# Reading a nanobody's interface with a cyanobacterial pentapeptide repeat-containing protein

The target is a pentapeptide repeat-containing protein from Cyanophyceae, possibly a single domain of it: MIYQPNNSISIGGNAIGNNISAGGNIQGSPKSVVGGGSSEFNERQQLKSDLQEVQNILFTLRTEKPDISQSQEVAKLTRETSKPLQERLINAFVAGGKTAIEEFLDIPYVNVVVAAIEGWNS

The starting binder is a nanobody, numbered sequentially rather than by an antibody scheme: DVQLVESGGGLVQPGGSLRLSCAASESLFSRYPYAWYRQGPGEQRELVAVIMSLGSTKYADSVKGRFTISRDNAKNMVYLLMSNLRPEDTAVYYCNRDPRGPWGQGTQVTVSS

Predicted starting complex, target first:
């Protein structure tokens, strides 16, 4: 489930690749090579922004159709969010579980967002 | 098990201001979104403003720049500050955290010369 395409595992005397690819490549870097504090702050702000966008979509859907089902909400999220956003949410969920996601969500949206992420990651 | 009680409505002249209040009796107030809705005579209920637990807000286009939603998590209160009121703002205003209901009685705002 980890999608780090990395690269780089031969460091410290066992790197490989460092290199990858990817335009890549450097972005597959081990976490200790990437500037941690500033990069982690930006990732948290992006995750917060992504989850607030998702939450706003769900709020709007429930306002327009109060009896909307969870499966209909998941379908709308899938259609109305970008693939990069979906991948960032998947990565956050894989790394930190439900707790990483729910920190940025109001209670009524937690379960449907988790269901959407689980569906995208299957 | 949650009660939402709206208050603060009344009669006001065009251009005037009112502050609506919504008192919530629930222990997880700080973890829920709250929104104000309104329903004018013969109209469907419409969203006016929402405030999320982390402070993000959204407004209907018709009230942007004139209305401000806020919350006080210590007092379990949600507010709607309405400024520069117009006759078309006349409605019953409702506070709710779940648009599926149930809905309270609301508070009447009448903007009239």
């Amino acid at each position: 489930m980890i999608y780090q395409p990395n690269n780089s595992i031969s460091i410290g005397g066992n790197a490989i690749g460092n290199n990858i690819s990817a335009g890549g490549n450097i972005q597959g870097s081990p976490k200790s090579v990437v500037g941690g504090g500033s990069s982690e702050f930006n990732e948290r702000q992006q995750l917060k922004s992504d989850l607030q966008e998702v939450q706003n979509i769900l709020f709007t859907l429930r306002t327009e159709k109060p009896d909307i089902s969870q499966s209909q909400e998941v379908a709308k999220l899938t259609r109305e969010t970008s693939k990069p956003l979906q991948e960032r949410l998947i990565n956050a969920f894989v790394a930190g579980g439900k707790t990483a996601i729910e920190e940025f969500l109001d209670i009524p949206y937690v379960n449907v967002v988790v269901a959407a992420i689980e569906g995208w990651n299957s | 098990d949650v009660q939402l009680v709206e208050s603060g409505g009344g009669l006001v002249q065009p251009g005037g201001s009112l502050r609506l209040s919504c008192a919530a009796s629930e222990s997880l107030f700080s973890r829920y979104p709250y929104a104000w809705y309104r329903q004018g005579p013969g109209e469907q209920r419409e969203l006016v403003a929402v405030i999320m637990s982390l402070g993000s807000t959204k407004y209907a286009d018709s009230v942007k720049g004139r209305f401000t939603i806020s919350r006080d998590n210590a007092k379990n209160m949600v507010y709607l500050l309405m400024s520069n009121l117009r006759p078309e703002d006349t409605a019953v205003y409702y506070c709710n955290r779940d648009p599926r209901g149930p809905w309270g009685q609301g508070t009447q705002v009448t903007v009239s010369s």

The site is mostly helical. One stretch of the target presents Gln52, Gln55, Asn56, Phe59, Arg62 and Thr63, followed by Pro66 in a loop. Another runs from Glu102 to Tyr109 and mixes acidic and hydrophobic side chains. The nanobody's CDR1 lies along this second stretch, CDR2 spans both, and CDR3 sits near Arg62 and Pro66.

Every structure and outcome here is a computed view of the interface, with no laboratory measurement behind it.

## Candidate 1

Changing arginine 31 to tyrosine in CDR1 gives a binder predicted to bind more weakly than the start. Tyrosine keeps the main-chain hydrogen bond and packing with the target's Ile107, but loses arginine's hydrogen bond to the backbone of target Leu105. The binder's Leu28 also leaves Ile107. Either loss could contribute.

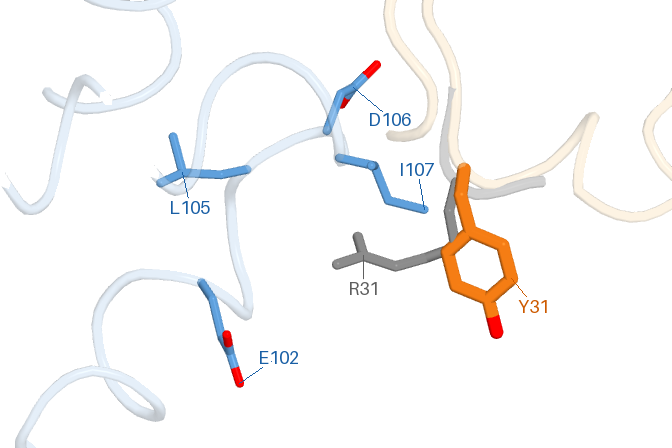
Arginine 31 to tyrosine near target Leu105 and Ile107, with the old side chain gray, the new one orange and target residues blue. Each close-up shows one of several predicted models, with close polar atoms joined by dashes; the text follows the consensus of the predictions, so the two can differ.

## Candidate 2

With methionine 52 to threonine in CDR2, predicted binding is much weaker. Methionine lies against the target's Gln55, Phe59 and Asp106, bridging the two stretches. The shorter threonine offers only a hydrogen bond to target Gln52, apparently a poor exchange for that packing.

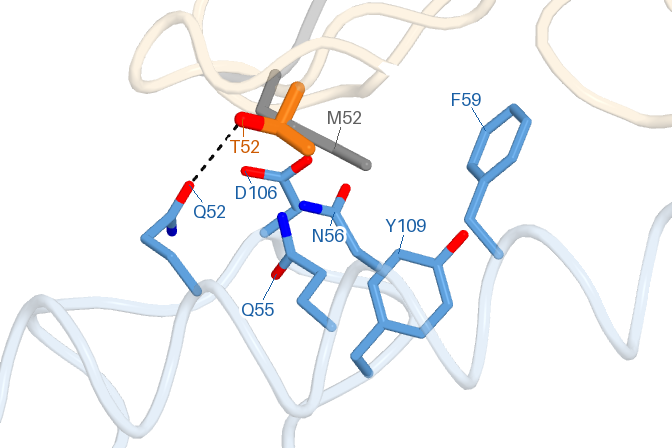
Methionine 52 to threonine, with target Gln52, Gln55, Phe59 and Asp106.

## Candidate 3

The replacement of proline 33 with tryptophan in CDR1 is predicted to weaken binding greatly. Proline nestles against the target's Asp106, Pro108 and Tyr109. With tryptophan the complex cannot be placed reliably, so crowding by the large ring system is only a guess.

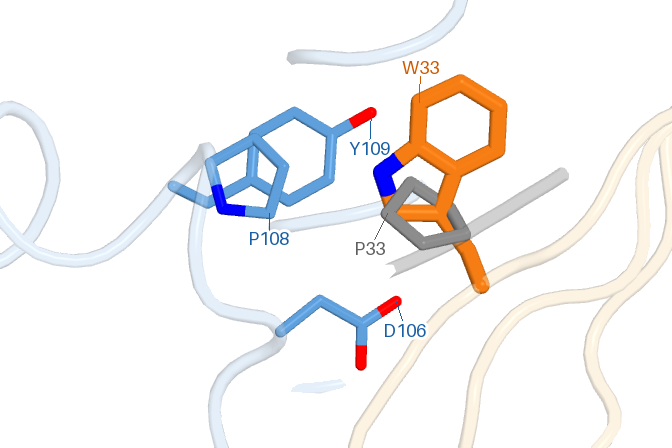
Proline 33 to tryptophan beside target Asp106, Pro108 and Tyr109.

## Candidate 4

Tyrosine 32 to glutamate in CDR1 leaves predicted binding about the same. The ring rests on the target's Ile107 and Pro108, whereas glutamate only grazes Asp106 and Pro108, and the binder's Leu28 loses Ile107 too. A new hydrogen bond from binder Arg31 to the backbone of target Glu102 may compensate. The best design so far is still the start.

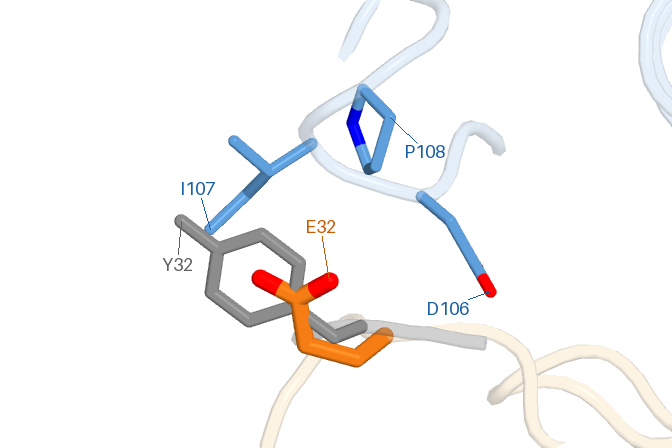
Tyrosine 32 to glutamate, with target Asp106, Ile107 and Pro108.

## Candidate 5

This candidate pairs leucine 54 to isoleucine with lysine 58 to valine, both in CDR2, and is predicted to bind much more weakly. Isoleucine keeps the target's Phe104 and adds Lys48 and Gln52, while valine gives up lysine's hydrogen bond to target Thr60. The binder's Met52 trades target Asp106 for Tyr109, and its Ser56 engages target Gln52 and Asn56. The added contacts bring no net benefit, and neither replacement can be singled out as the cause.

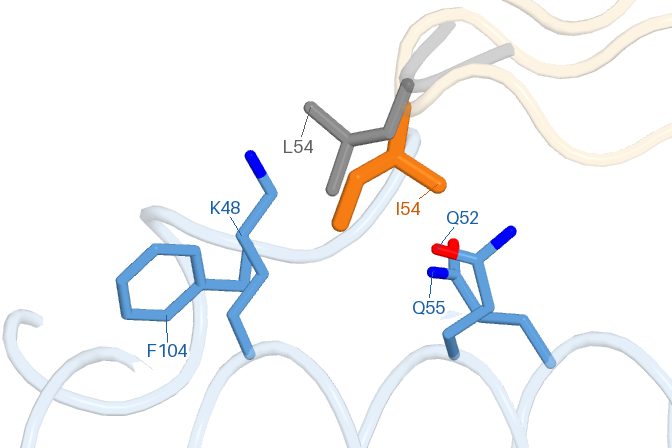
Leucine 54 to isoleucine near target Lys48, Gln52 and Phe104, with the old binder laid onto the new pose.

## Candidate 6

Much weaker binding is predicted for proline 33 to arginine. One might expect a salt bridge to the target's Asp106, but no dependable arrangement emerges. A long, charged side chain may be hard to accommodate where proline meets target Pro108 and Tyr109.

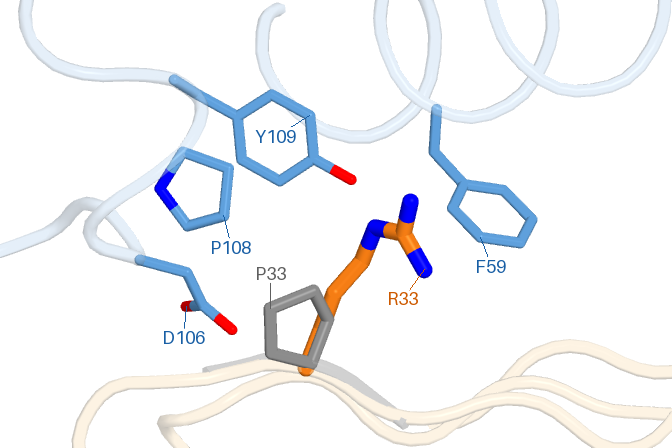
Proline 33 to arginine near target Asp106, Pro108 and Tyr109, with the variant laid onto the earlier design's pose.

## Candidate 7

Arginine 31 to tyrosine returns with proline 99 to valine in CDR3, and the pair is predicted to bind about as tightly as the start. The losses in CDR1 repeat those of candidate 1. Valine keeps proline's contact with the target's Thr63 and exchanges Arg62 for Pro66. Since tyrosine alone fares worse, valine seems to offset it here, but neither is carried forward.

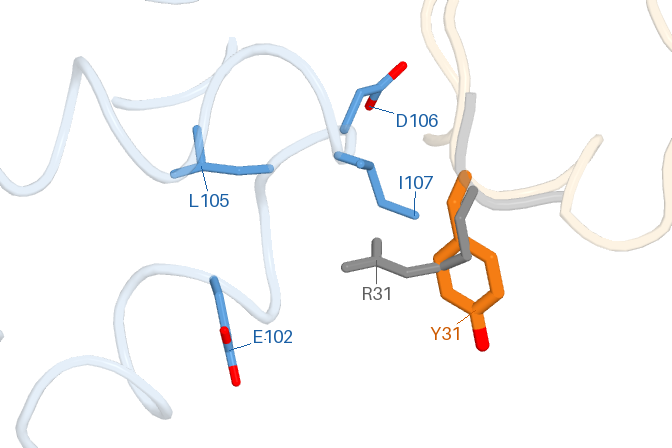
Arginine 31 to tyrosine, with target Glu102, Leu105, Asp106 and Ile107.

## Candidate 8

Turning serine 56 to arginine in CDR2 makes predicted binding far weaker. Serine only brushes the target's Gln52 and Asn56, yet the arginine variant has no trustworthy docked position. A lightly engaged residue may still have little room to grow, though there are no new contacts to confirm that.

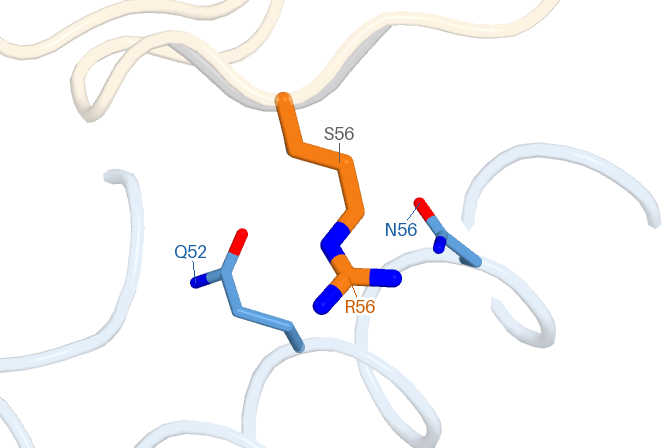
Serine 56 to arginine near target Gln52 and Asn56, with the variant laid onto the earlier design's pose.

## Candidate 9

Together, proline 33 to leucine and proline 99 to valine are predicted to bind more weakly. Leucine reaches the target's Phe59, keeps Tyr109, loses Pro108 and makes a main-chain hydrogen bond to Asp106. Valine touches target Pro66 but neither Arg62 nor Thr63, and the binder's Met52 drops target Asp106 while picking up Asn56. The cost cannot be assigned to either replacement.

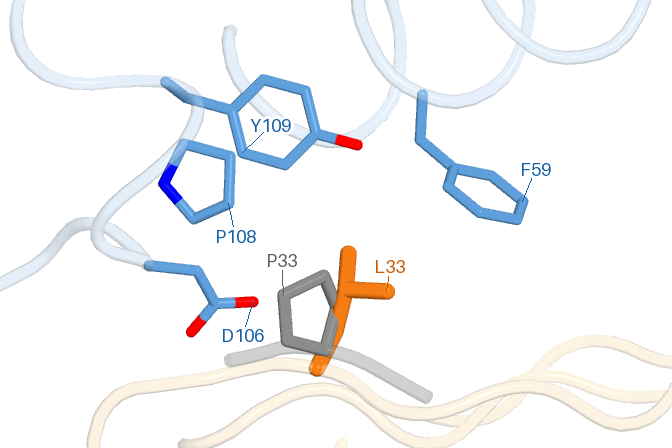
Proline 33 to leucine among target Phe59, Asp106, Pro108 and Tyr109.

## Candidate 10

Leucine 54 to tyrosine lowers the predicted affinity. Tyrosine leaves the target's Phe104 to lie against Gln52 and Gln55, hydrogen bonding to the Gln52 backbone and to Asn56. Meanwhile, binder Pro33 loses target Tyr109 and binder Met52 loses target Asp106. The new polar contacts seem not to repay the looser hold on the Phe104 to Tyr109 stretch.

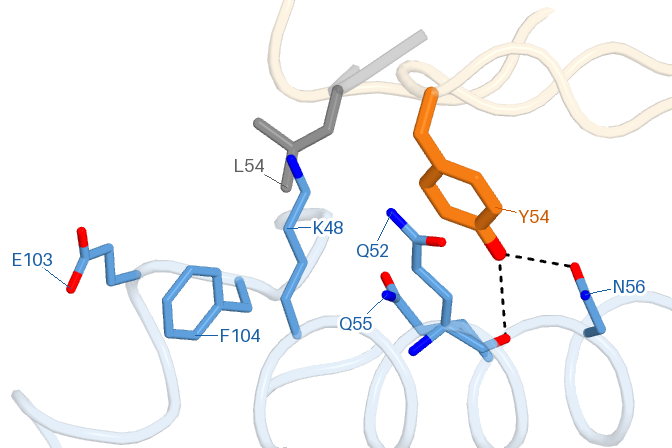
Leucine 54 to tyrosine, with target Gln52, Gln55, Asn56 and Phe104.

## Candidate 11

For tyrosine 32 to valine, the prediction is much weaker binding. Valine keeps the target's Pro108 but loses Ile107. That alone is not the explanation, because glutamate also gives up Ile107 and is tolerated. Valine comes without the extra hydrogen bond from binder Arg31, and its branching may strain the loop, but the contacts leave the size of the drop unexplained.

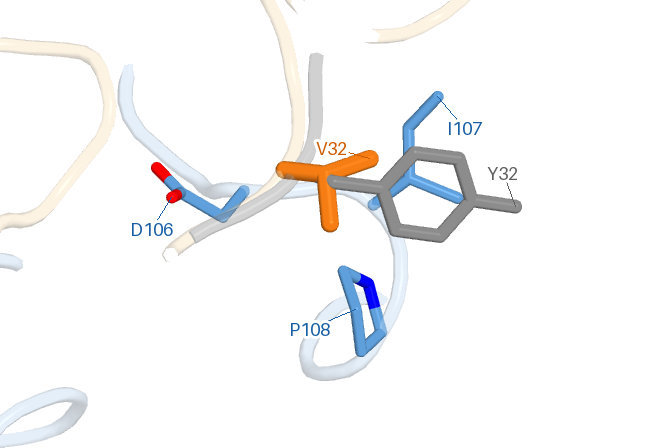
Tyrosine 32 to valine beside target Ile107 and Pro108.

## Candidate 12

Combining threonine 57 to isoleucine with lysine 58 to asparagine in CDR2 gives a candidate predicted to bind more tightly. Neither residue at 57 makes a lasting target contact, and asparagine exchanges lysine's hydrogen bond to target Thr60 for a glancing touch on Asn56. The contacts do not account for the gain, so the credit stays with the pair. Both replacements enter the best design so far.

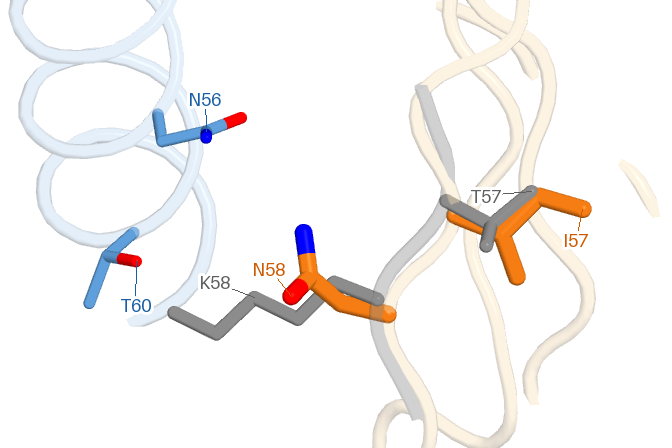
Threonine 57 to isoleucine and lysine 58 to asparagine, with target Asn56 and Thr60.

## Candidate 13

Against that new baseline, methionine 52 to valine is predicted to bind far more weakly. No reliable complex is found to replace the one in which methionine meets the target's Gln55, Phe59 and Asp106. Valine is nonpolar but shaped like threonine, which suggests that this position needs reach as well as hydrophobicity.

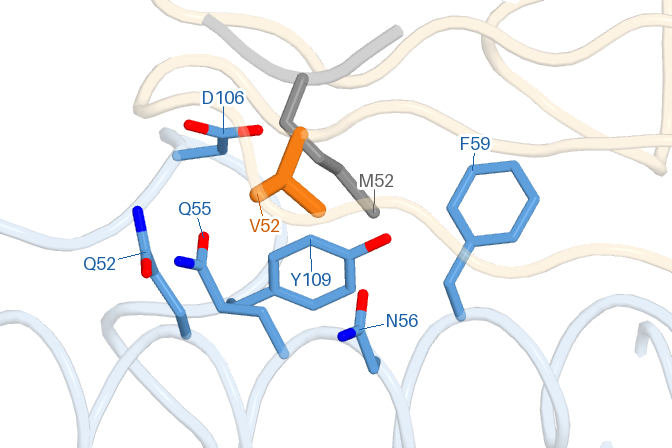
Methionine 52 to valine near target Gln55, Phe59 and Asp106.

## Candidate 14

Predicted binding weakens sharply with leucine 54 to arginine. In the best design so far, leucine sits against the target's Gln52 and Phe104. Arginine loses both and hydrogen bonds to the backbone of target Glu103. Like tyrosine, it appears to trade useful nonpolar packing for a less valuable polar interaction.

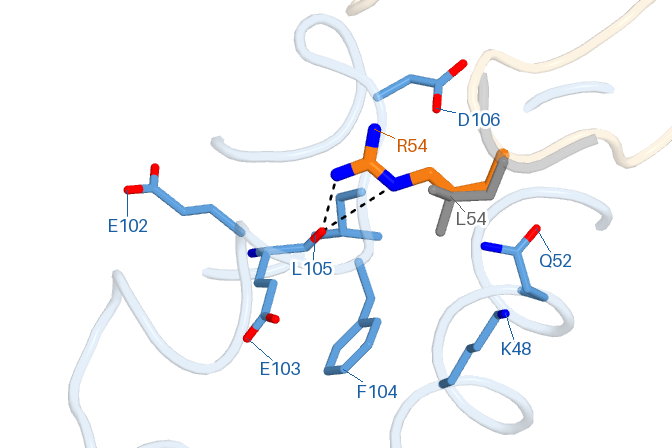
Leucine 54 to arginine, with target Gln52, Glu103 and Phe104.

## Candidate 15

Methionine 52 to phenylalanine is predicted to bind more tightly. The ring keeps methionine's contacts with the target's Gln55, Phe59 and Asp106 and extends to Tyr109, while the binder's Asn58 gains a hydrogen bond to target Asn56. A broad aromatic side chain plausibly fills the space between the target's aromatic residues that threonine and valine cannot span. Phe52 joins the best design so far.

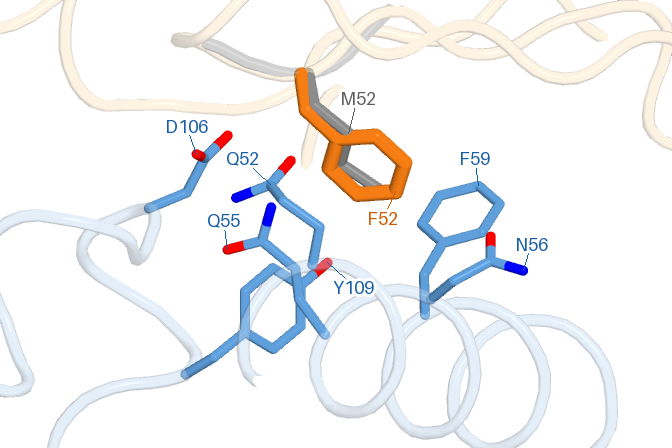
Methionine 52 to phenylalanine among target Gln55, Phe59, Asp106 and Tyr109.

## Candidate 16

With proline 99 to leucine, the nanobody is predicted to bind more weakly. Leucine keeps the target's Thr63 but loses Arg62. The binder's neighboring Arg100 leaves target Pro66 and comes close to target Arg62, putting positive charges together. Proline may help hold CDR3 clear of that repulsion, although valine's showing in candidate 7 suggests it is not the only workable residue.

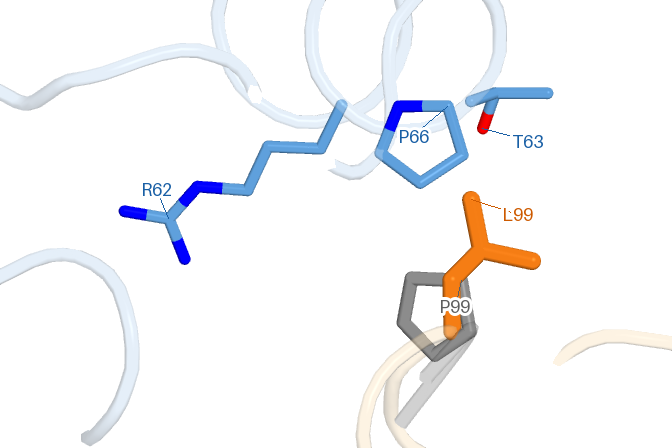
Proline 99 to leucine near target Arg62, Thr63 and Pro66, with the old binder laid onto the new pose.

## Candidate 17

Proline 33 to leucine, now on its own, yields tighter predicted binding. Leucine gives up the target's Pro108, keeps Asp106 and Tyr109, and adds Phe59. It also hydrogen bonds to Asp106 through its main chain, which, unlike proline's, has an amide hydrogen to donate. The pose shifts, and binder Phe52 and Ser56 both reach target Gln52.

Leu33 is carried forward. The contrast with candidate 9 could reflect the absence of Val99, the remodeled CDR2, or both.

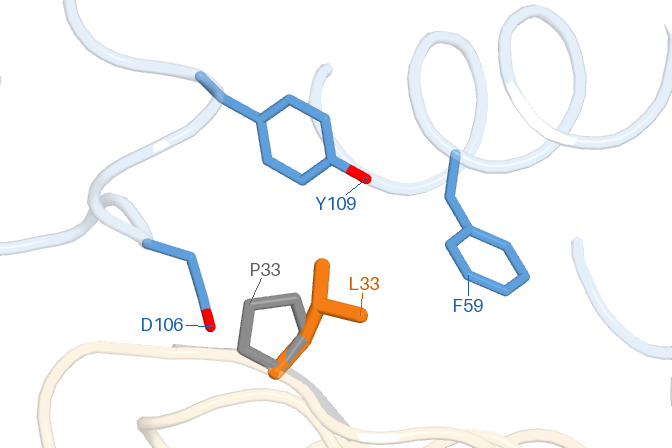
Proline 33 to leucine with target Phe59, Asp106 and Tyr109, the old binder laid onto the new pose.

## Candidate 18

Changing leucine 28 to tyrosine in CDR1 makes little difference to predicted binding. The pose moves, but either side chain lies against the target's Ile107. The ring seems to add nothing that leucine does not already supply, and Leu28 stays.

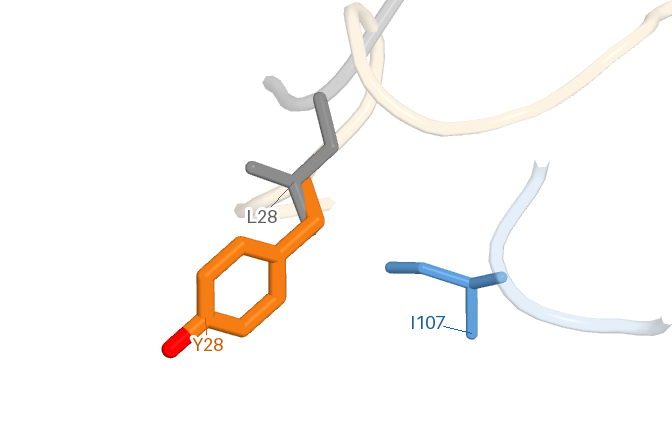
Leucine 28 to tyrosine beside target Ile107.

## Candidate 19

Serine 53 to arginine in CDR2 is predicted to bind more weakly. Serine hydrogen bonds to the target's Asp106 through both its main chain and its hydroxyl. Arginine keeps the main-chain bond, but its side chain goes to the backbone of target Glu103 and Leu105, and the pose shifts. The short hydroxyl probably suits Asp106 better than a long positive side chain that reaches past it.

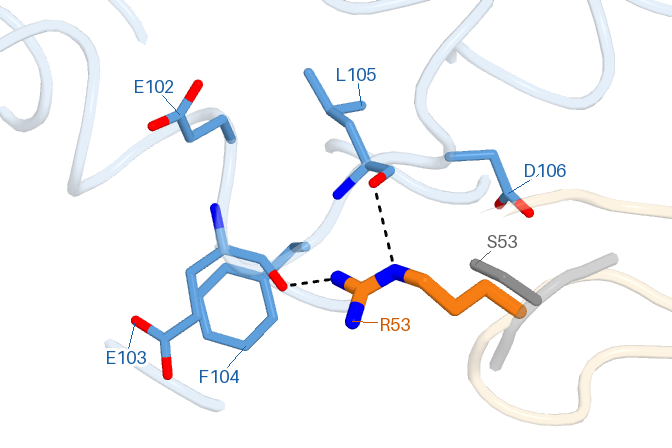
Serine 53 to arginine, with target Glu103, Leu105 and Asp106.

## What this target wants

The best design overall is candidate 17: DVQLVESGGGLVQPGGSLRLSCAASESLFSRYLYAWYRQGPGEQRELVAVIFSLGSINYADSVKGRFTISRDNAKNMVYLLMSNLRPEDTAVYYCNRDPRGPWGQGTQVTVSS

It carries Leu33, Phe52, Ile57 and Asn58, has a confidently modelled interface, and is predicted to bind much more tightly than the start. In this complex, the main chain of binder Ile57 hydrogen bonds to target Asn19. Binder Asn58 rests against target Ile16 and hydrogen bonds to its backbone and to target Asn56.

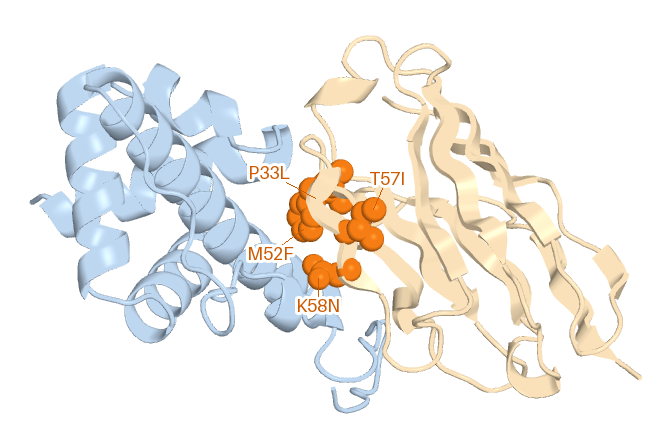
The whole final complex, with the target pale blue, the binder pale orange and the side chains that differ from the start as orange spheres.

The predictions favor a hydrophobic cluster around the target's Phe59, built from binder Leu33 and Phe52 with Ala35, Leu47 and Val50. Position 52 does best with a large nonpolar side chain. Position 33 benefits from leucine, at least alongside the remodeled CDR2 and Pro99.

The target's Asp106 is the polar anchor, held by the binder's Ser53 and the main chain of Leu33. Around it, the predictions favor keeping binder Leu54 against target Phe104, and binder Arg31 and Tyr32 along target Ile107 and Pro108, with leucine or tyrosine at 28. Binder Ile57 and Asn58 are supported as a pair, and Pro99 remains a sound choice against target Arg62 and Thr63.

They disfavor short, branched residues at binder position 52, valine at 32, tryptophan at 33, tyrosine at 54, and CDR3 changes that bring binder Arg100 toward target Arg62. Despite the site's acidic residues, introducing arginine at 33, 53, 54 or 56 weakens predicted binding every time, so fit appears to matter more here than added positive charge.